Binder design review for a VgrG/Pvc8 family protein

The target was a Burkholderiaceae contractile injection system protein of the VgrG/Pvc8 family, or possibly one domain of it. Its site comprised a strand bearing several acidic side chains and a neighboring, largely nonpolar surface bordered by proline-containing loops.

Target sequence: MVLPSQAYEVKLAPHPAPFSVLQFEGDEGVSRLYRYDIQFTSPAADIPMDQVLGRPAKFVIDPIDPNAAYLIKMFGENAAKFSEMPPARTVHGIVTQFDQLDTSADETRYRLLIEPRIADLARTVTSRLFQKQSAQEIITDTLRHYGYREGVDFRFNLRAQYKRHEYITQYHETTFAFVQRIA

Starting minibinder, 73 residues: GRRRIRGQKLEEDGILFLIFIIRDDDDDKYNLFVFGFDENGVVLSAVASRDSEEEAEEEALRIIRRFLRLRRR

Computed backbone of the complex, before any changes:
Amino acid sequence: MVLPSQAYEVKLAPHPAPFSVLQFEGDEGVSRLYRYDIQFTSPAADIPMDQVLGRPAKFVIDPIDPNAAYLIKMFGENAAKFSEMPPARTVHGIVTQFDQLDTSADETRYRLLIEPRIADLARTVTSRLFQKQSAQEIITDTLRHYGYREGVDFRFNLRAQYKRHEYITQYHETTFAFVQRIA
Amino acid sequence: GRRRIRGQKLEEDGILFLIFIIRDDDDDKYNLFVFGFDENGVVLSAVASRDSEEEAEEEALRIIRRFLRLRRR
């Protein structure tokens, strides 16, 4: 049996091991624009902000399997109540805020905010012109410019046909709105 | 479709407690899950629903305090 100390952990890109999460608050939606406010502790004091802020982070929520045989055996009919537990999930995002809260003799408490990388697309307003390209090509090139990889971070419907346009224009709009509009 | 989720971890008497509080937009209740683990496995598991996040948090702490009180006997 895997011990639940891993139930919520956060992994910060420069560090070799995940941190145990003390508490967190998260909002999720159909829009994929999630936010997770996470507090964790570490024996490391003074984690440098430039090693964390703006860099990738992974937040793992791995709740107990409500159908595990040992829960059913141990708790009987009460085990069924765990069917409302959220599924296990891993959140990948970028650290957009990082704070040192408290330092004691043994540990330091930190707070960070994780948001999806795509949130930058919602904040970028620009104008661009594309000639003799399909929407698929434009979206692919745009997402690659922001560091996304086809087949890993996004996919297109393989059965769809994408016609080439004489021109497509992004006019003083967020890149997120543009991608949604031409898709 | 939005979901609010809150998690909290605390340790007392060698027992690790995990608290989850979850509300989906289509639900008017906050669903609370409390687990307690010692070195041998699960020793506490509880589920409840409350009308507010604050009430759910208070209930989680009540459940833990009651468990610890009974265990110390």
């Amino acid at each position: 049996m895997v011990l639940p100390s891993q139930a919520y952990e956060v992994k910060l890109a420069p560090h070799p091991a995940p941190f145990s999460v003390l508490q967190f608050e998260g909002d999720e939606g159909v829009s994929r624009l999630y936010r997770y406010d996470i507090q964790f502790t570490s024996p490391a004091a003074d984690i440098p902000m430039d090693q964390v802020l703006g860099r990738p982070a992974k937040f793992v929520i791995d709740p107990i399997d409500p159908n595990a045989a040992y829960l059913i055996k141990m708790f009987g009919e009460n085990a069924a109540k765990f069917s409302e537990m959220p599924p296990a999930r891993t959140v990948h995002g970028i650290v957009t805020q990082f704070d040192q809260l408290d330092t004691s003799a043994d540990e330091t408490r930190y707070r960070l905010l994780i948001e999806p990388r795509i949130a930058d697309l919602a904040r970028t307003v620009t104008s661009r012109l594309f000639q003799k390209q399909s929407a698929q090509e434009i979206i692919t090139d745009t997402l690659r410019h922001y560091g996304y990889r086809e087949g890993v971070d996004f996919r297109f419907n393989l059965r769809a046909q994408y016609k080439r346009h004489e021109y497509i224009t992004q006019y003083h709009e967020t890149t997120f709105a543009f991608v949604q509009r031409i898709a | 479709g939005r979901r609010r989720i809150r998690g909290q971890k605390l340790e007392e008497d060698g027992i690790l407690f995990l608290i989850f509080i979850i509300r989906d937009d289509d639900d008017d209740k906050y669903n609370l899950f409390v687990f307690g683990f010692d070195e041998n496995g699960v020793v506490l598991s509880a589920v409840a629903s409350r009308d507010s996040e604050e009430e759910a948090e208070e209930e989680a702490l009540r459940i833990i305090r009651r468990f610890l009180r009974l265990r110390r006997r």

All structures and binding outcomes here were computational predictions, and none was measured.

In the starting model, the binder's first strand paired with the target's, with backbone hydrogen bonds from binder R3, I5, G7 and K9 to target E28, G26, F24 and L22, respectively. Binder R4 formed salt bridges with target E25 and D27. Farther across the binder's sheet, F20, F33, F35 and F37 covered a surface that included target P4, Y8, P63, I64 and M85. Each candidate was made from, and compared with, the best design so far, called the parent sequence.

F20L, in the binder's second strand, was predicted to bind better and became the parent sequence. The phenylalanine had rested against target Y8, P63 and M85, whereas leucine kept P63 and reached P86. Binder I5 also gained contact with target Y36, while binder K9 and L18 lost some packing. A smaller nonpolar side chain may have fitted more easily between the prolines.

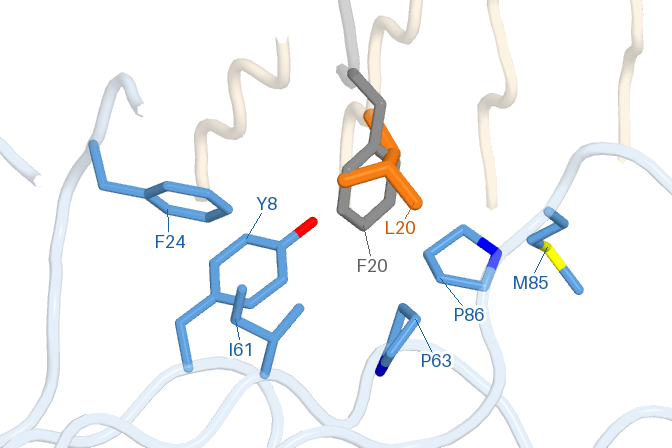
Binder F20L near target Y8, P63, M85 and P86, with the old side chain gray, the new one orange and target residues blue. Only one of the repeated predictions is pictured each time, with dashes for its possible hydrogen bonds; only those that persist from model to model count as bonds in the text.

R6Y, in the first strand, had a strongly negative predicted effect, and the binder could not be placed reliably on the target. The arginine had only grazed target F24 and E25, so its contacts did not explain so large a loss.

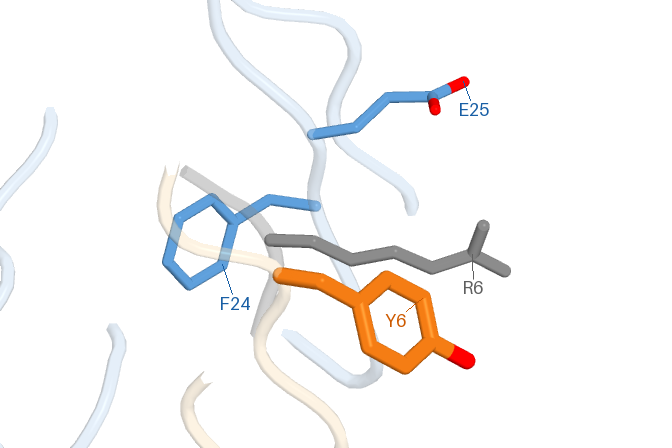
Binder R6Y laid onto the parent's pose, beside target F24 and E25.

G1M/I5L was predicted to bind far worse, with no dependable complex. Binder G1 had made little contact, but I5 had packed against target F24, G26 and Y36. Isoleucine's beta-branched shape favors strands and may have mattered here, although the two edits were not separated.

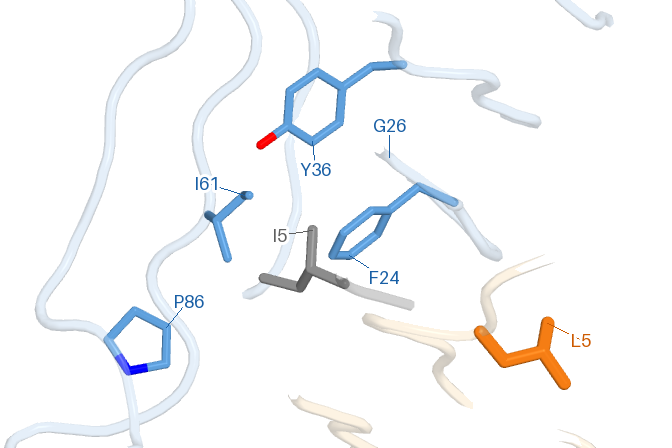
Binder I5L overlaid on the parent's pose, near target F24, G26 and Y36.

For Q8E/V47T, the predicted effect was strongly negative, and the binding geometry became uncertain. Binder Q8 had lain against target Q23, and V47, in the binder's fourth strand, against target F82. Either a negative charge near the acidic strand or a hydroxyl against the aromatic ring could have been responsible.

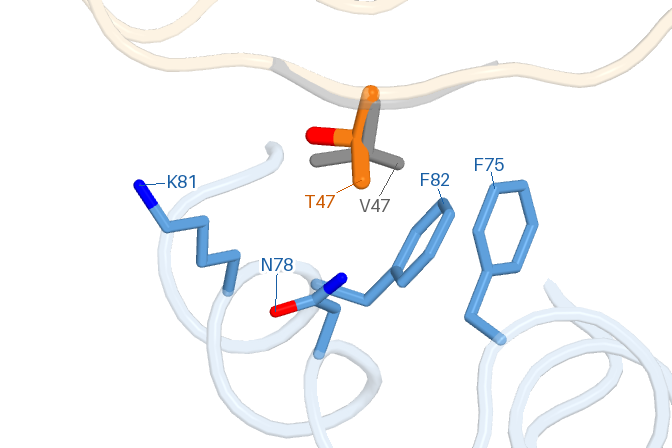
Binder V47T laid onto the parent's pose, near target F75, K81 and F82.

S49R left predicted binding about the same and was not kept. Neither serine nor arginine at this fourth-strand position made steady contact with the target, which probably explained the tolerance.

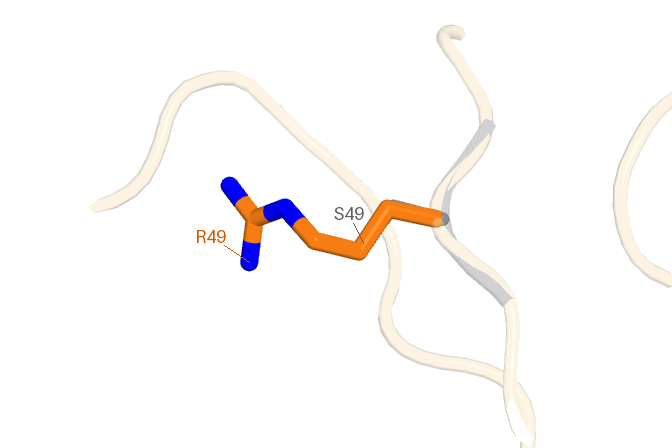
Binder S49R, with the old binder laid onto the new pose and no target residue close enough to draw.

K9I was predicted to bind much worse and yielded no reliable placement. The lysine had packed against target Y8 and hydrogen-bonded to target S20, while its backbone paired with target L22. Isoleucine's shorter side chain has no polar tip, so lost reach and hydrogen bonding were plausible causes.

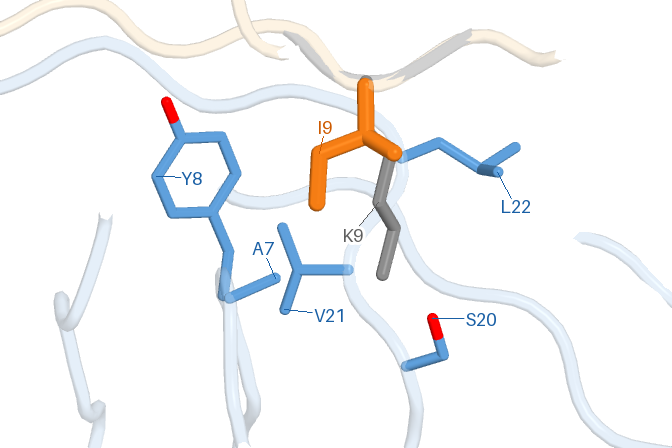
Binder K9I overlaid on the parent's pose, near target Y8, S20 and L22.

R4Y/G7I had a large negative predicted effect, leaving the bound arrangement unresolved. Tyrosine removed the charge that binder R4 had paired with target E25 and D27. Isoleucine added bulk where binder G7 had bonded to the backbone of target F24, possibly crowding the paired strands. Neither edit was tested alone.

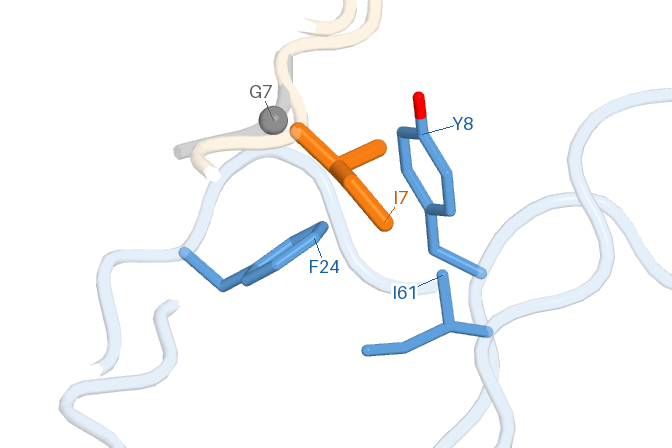
Binder G7I laid onto the parent's pose, among target Y8, F24 and I61.

R4K/G7Q/L16A was predicted to bind far worse, again without a trustworthy complex. Lysine preserved the positive charge at binder position 4, which cast more suspicion on replacing the glycine. However, alanine also shortened binder L16, which had touched target P4, so the cause remained ambiguous.

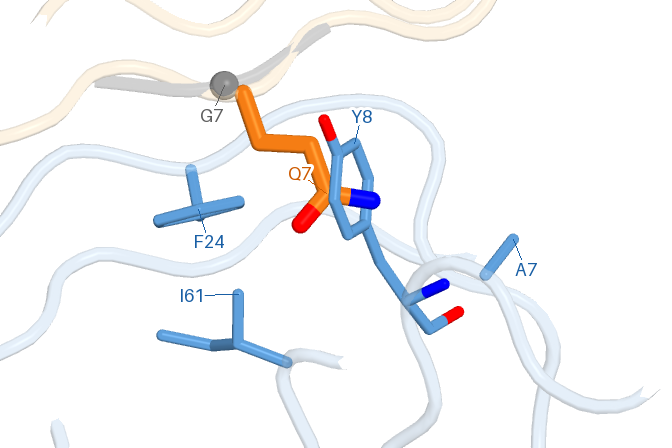
Binder G7Q overlaid on the parent's pose, among target A7, Y8, F24 and I61.

With R6E, the predicted effect was strongly negative and no clear binding mode emerged. Repulsion from target E25 was conceivable, but could not account for the similar result with neutral tyrosine. Both results suggested that binder R6 contributed something its light contacts did not reveal.

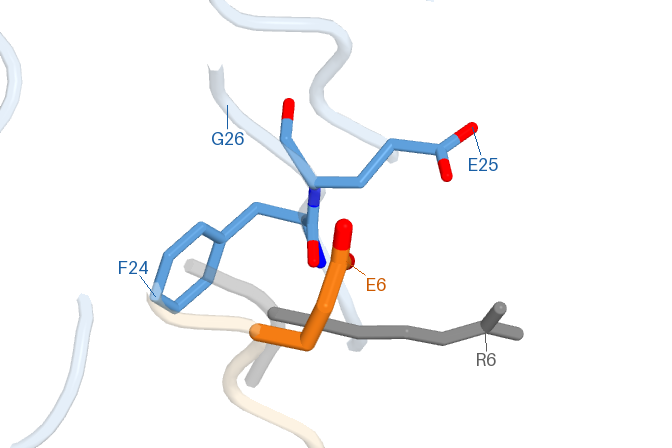
Binder R6E laid onto the parent's pose, beside target F24, E25 and G26.

F33W/F37Y, in the third strand, had a positive predicted effect, and both edits joined F20L in the parent sequence. Tryptophan retained the packing against target E84 and M85, added P86, and hydrogen-bonded to the E84 backbone. Tyrosine kept target P4 and exchanged I64 for P66. The binder shifted, bringing its F35 and V42 against target P66 too. Aromatic rings with polar groups appeared to suit these loops, though the gain belonged to the pair.

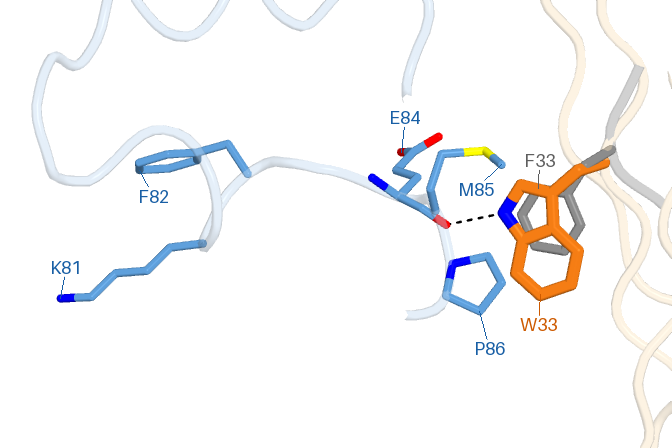
Binder F33W beside target E84, M85 and P86.

L18N, in the second strand, was predicted to bind about as well as the parent sequence and was not adopted. Asparagine lay against target A7 as leucine had, suggesting that this contact did not require a hydrophobic side chain. Nearby, binder K9 lost contacts with target S5 and Y8 but gained target V21.

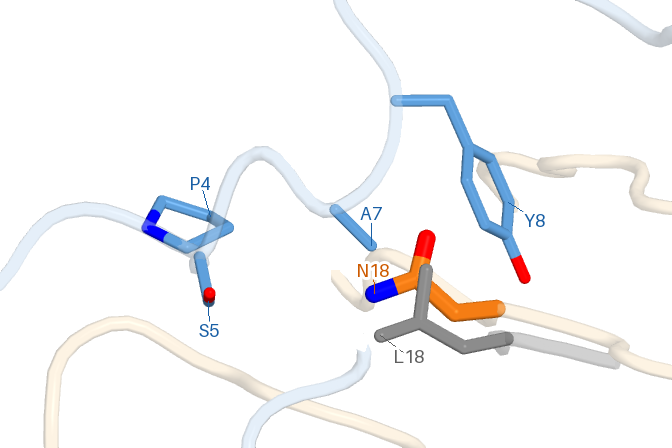
Binder L18N near target P4, S5, A7 and Y8.

F35E/S45T was predicted to bind worse. Binder F35 had packed against target P66 and M85, which glutamate only skimmed, while binder position 45 was marginal before and after. The likelier cause was trading a nonpolar ring for an acid near target D65, although that edit was not isolated.

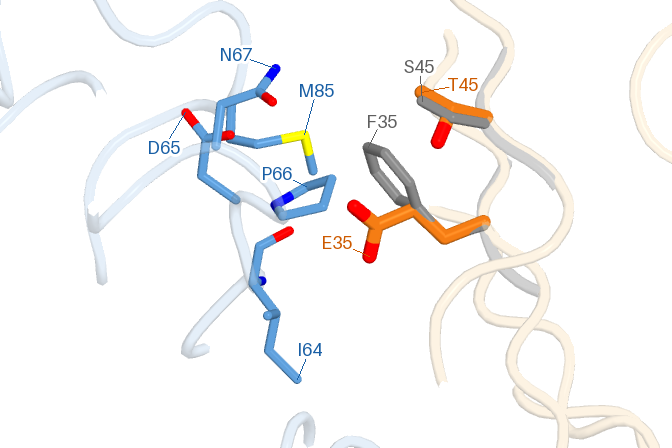
Binder F35E/S45T near target I64, D65, P66, N67 and M85.

The predicted effect of G7I/I22T/Y37M was strongly negative, with no credible placement of the binder. Besides replacing the glycine opposite target F24, this candidate altered binder side chains that had covered target P86 (from I22) and target P4 and P66 (from Y37). Any of these changes could have contributed.

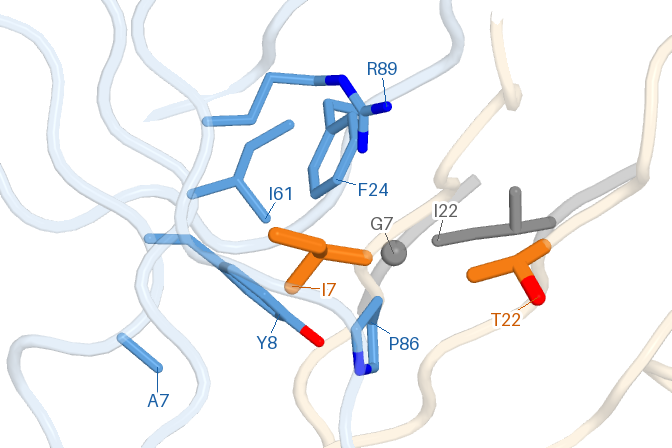
Binder G7I/I22T laid onto the parent's pose, near target Y8, F24, I61 and P86.

W33K had a negative predicted effect. Lysine still touched target E84 and hydrogen-bonded to its backbone, but lost the packing against target M85 and P86. A new salt bridge between binder R2 and target D27 did not compensate. The broad ring of tryptophan therefore seemed to matter beyond its hydrogen bond.

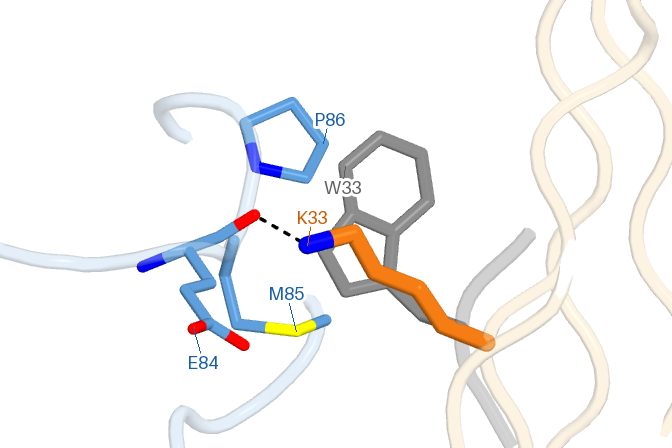
Binder W33K beside target E84, M85 and P86.

G7N/Y37F/V47S was predicted to bind much worse, and its complex was uncertain. Phenylalanine had been workable at binder position 37 earlier, and binder V47 now only brushed target E84. That pointed toward the glycine paired with target F24, where every replacement had accompanied a large loss, though always alongside other edits.

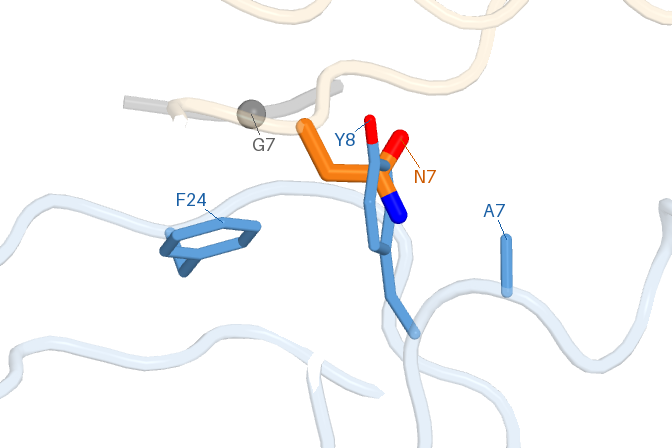
Binder G7N overlaid on the parent's pose, near target A7, Y8 and F24.

For R6M/K9E/Y37L, the predicted effect was strongly negative and no reliable arrangement was found. Binder R6 had contacted target E25, binder K9 had hydrogen-bonded to target S5 and S20, and binder Y37 had covered target P4 and P66. The result agreed with earlier single edits at positions 6 and 9, without showing which change mattered most.

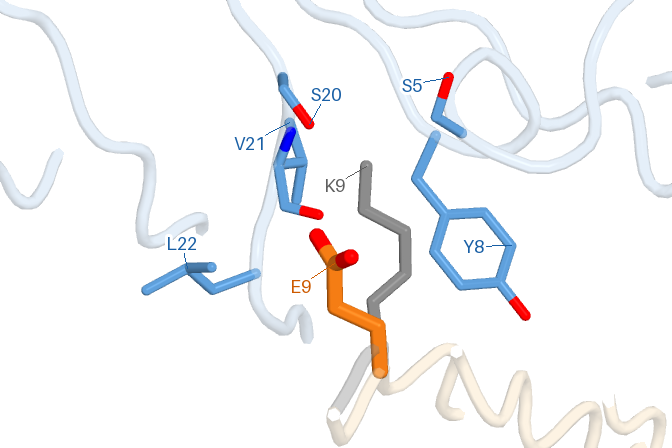
Binder K9E laid onto the parent's pose, near target S5, Y8, S20 and L22.

K9R/L18N/V47A was predicted to bind far better, and all three edits were kept. Arginine gave up lysine's contacts with target S5 and Y8 but preserved the bonds to S20 and the L22 backbone. It also packed against target L22, hydrogen-bonded to target T41 and formed a salt bridge with target E107. Binder N18 spread across target Q6, A7 and Y8 and bonded to the A7 backbone, while binder position 47 remained peripheral. Target D27 switched its salt bridge from binder R4 to R2. Since L18N alone had been neutral, arginine's longer reach and multiple hydrogen-bond donors offered a plausible explanation, but the edits may have worked together.

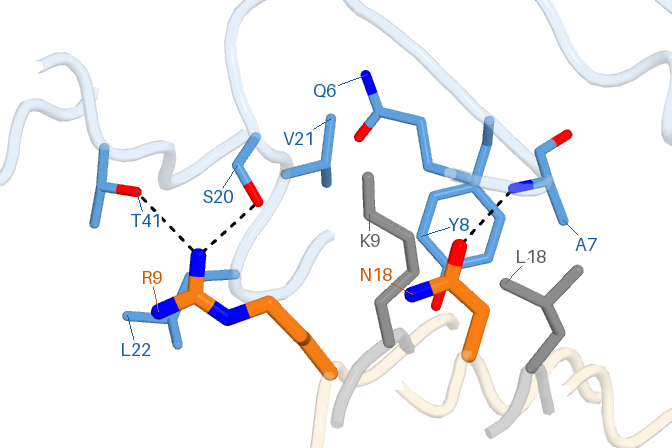
Binder K9R/L18N near target Q6, A7, Y8, S20, L22 and T41.

That candidate was the best overall. It carried K9R/L18N/F20L/F33W/F37Y/V47A, had a confidently modelled interface, and was predicted to bind far better than the starting design.

Final sequence: GRRRIRGQRLEEDGILFNILIIRDDDDDKYNLWVFGYDENGVVLSAAASRDSEEEAEEEALRIIRRFLRLRRR

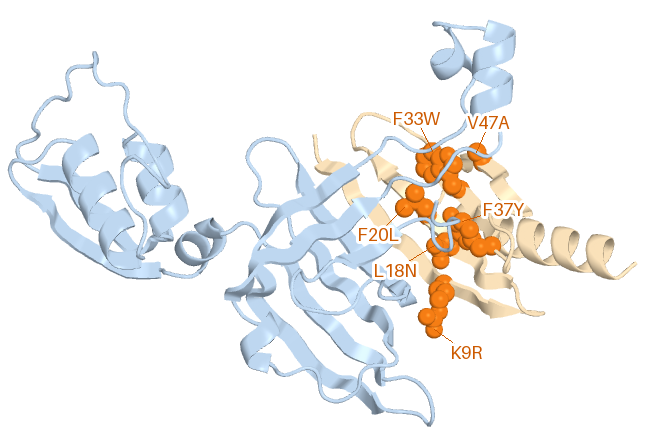
The whole final complex, with the target pale blue, the binder pale orange and side chains that differ from the start as orange spheres.

The predictions favored a binder strand paired backbone to backbone with target L22 through E28. On that binder strand, they favored keeping isoleucine at 5 against target F24, glycine at 7, and arginines at 4 and 6 near target E25. Binder position 9 did best with a long, positive hydrogen-bond donor, with arginine reaching target S20, T41 and E107.

Across the rest of the binder's sheet, they favored leucine over phenylalanine at 20 and aromatic side chains at 33, 35 and 37, covering target M85, P86 and the loop around target P4. Asparagine suited binder position 18 in the final combination, and position 49 appeared to matter little. The changes to avoid were tyrosine or glutamate at 6, a nonpolar or acidic residue at 9, charged replacements for the rings at 33 and probably 35, and, on the evidence of combined edits, added bulk at 7.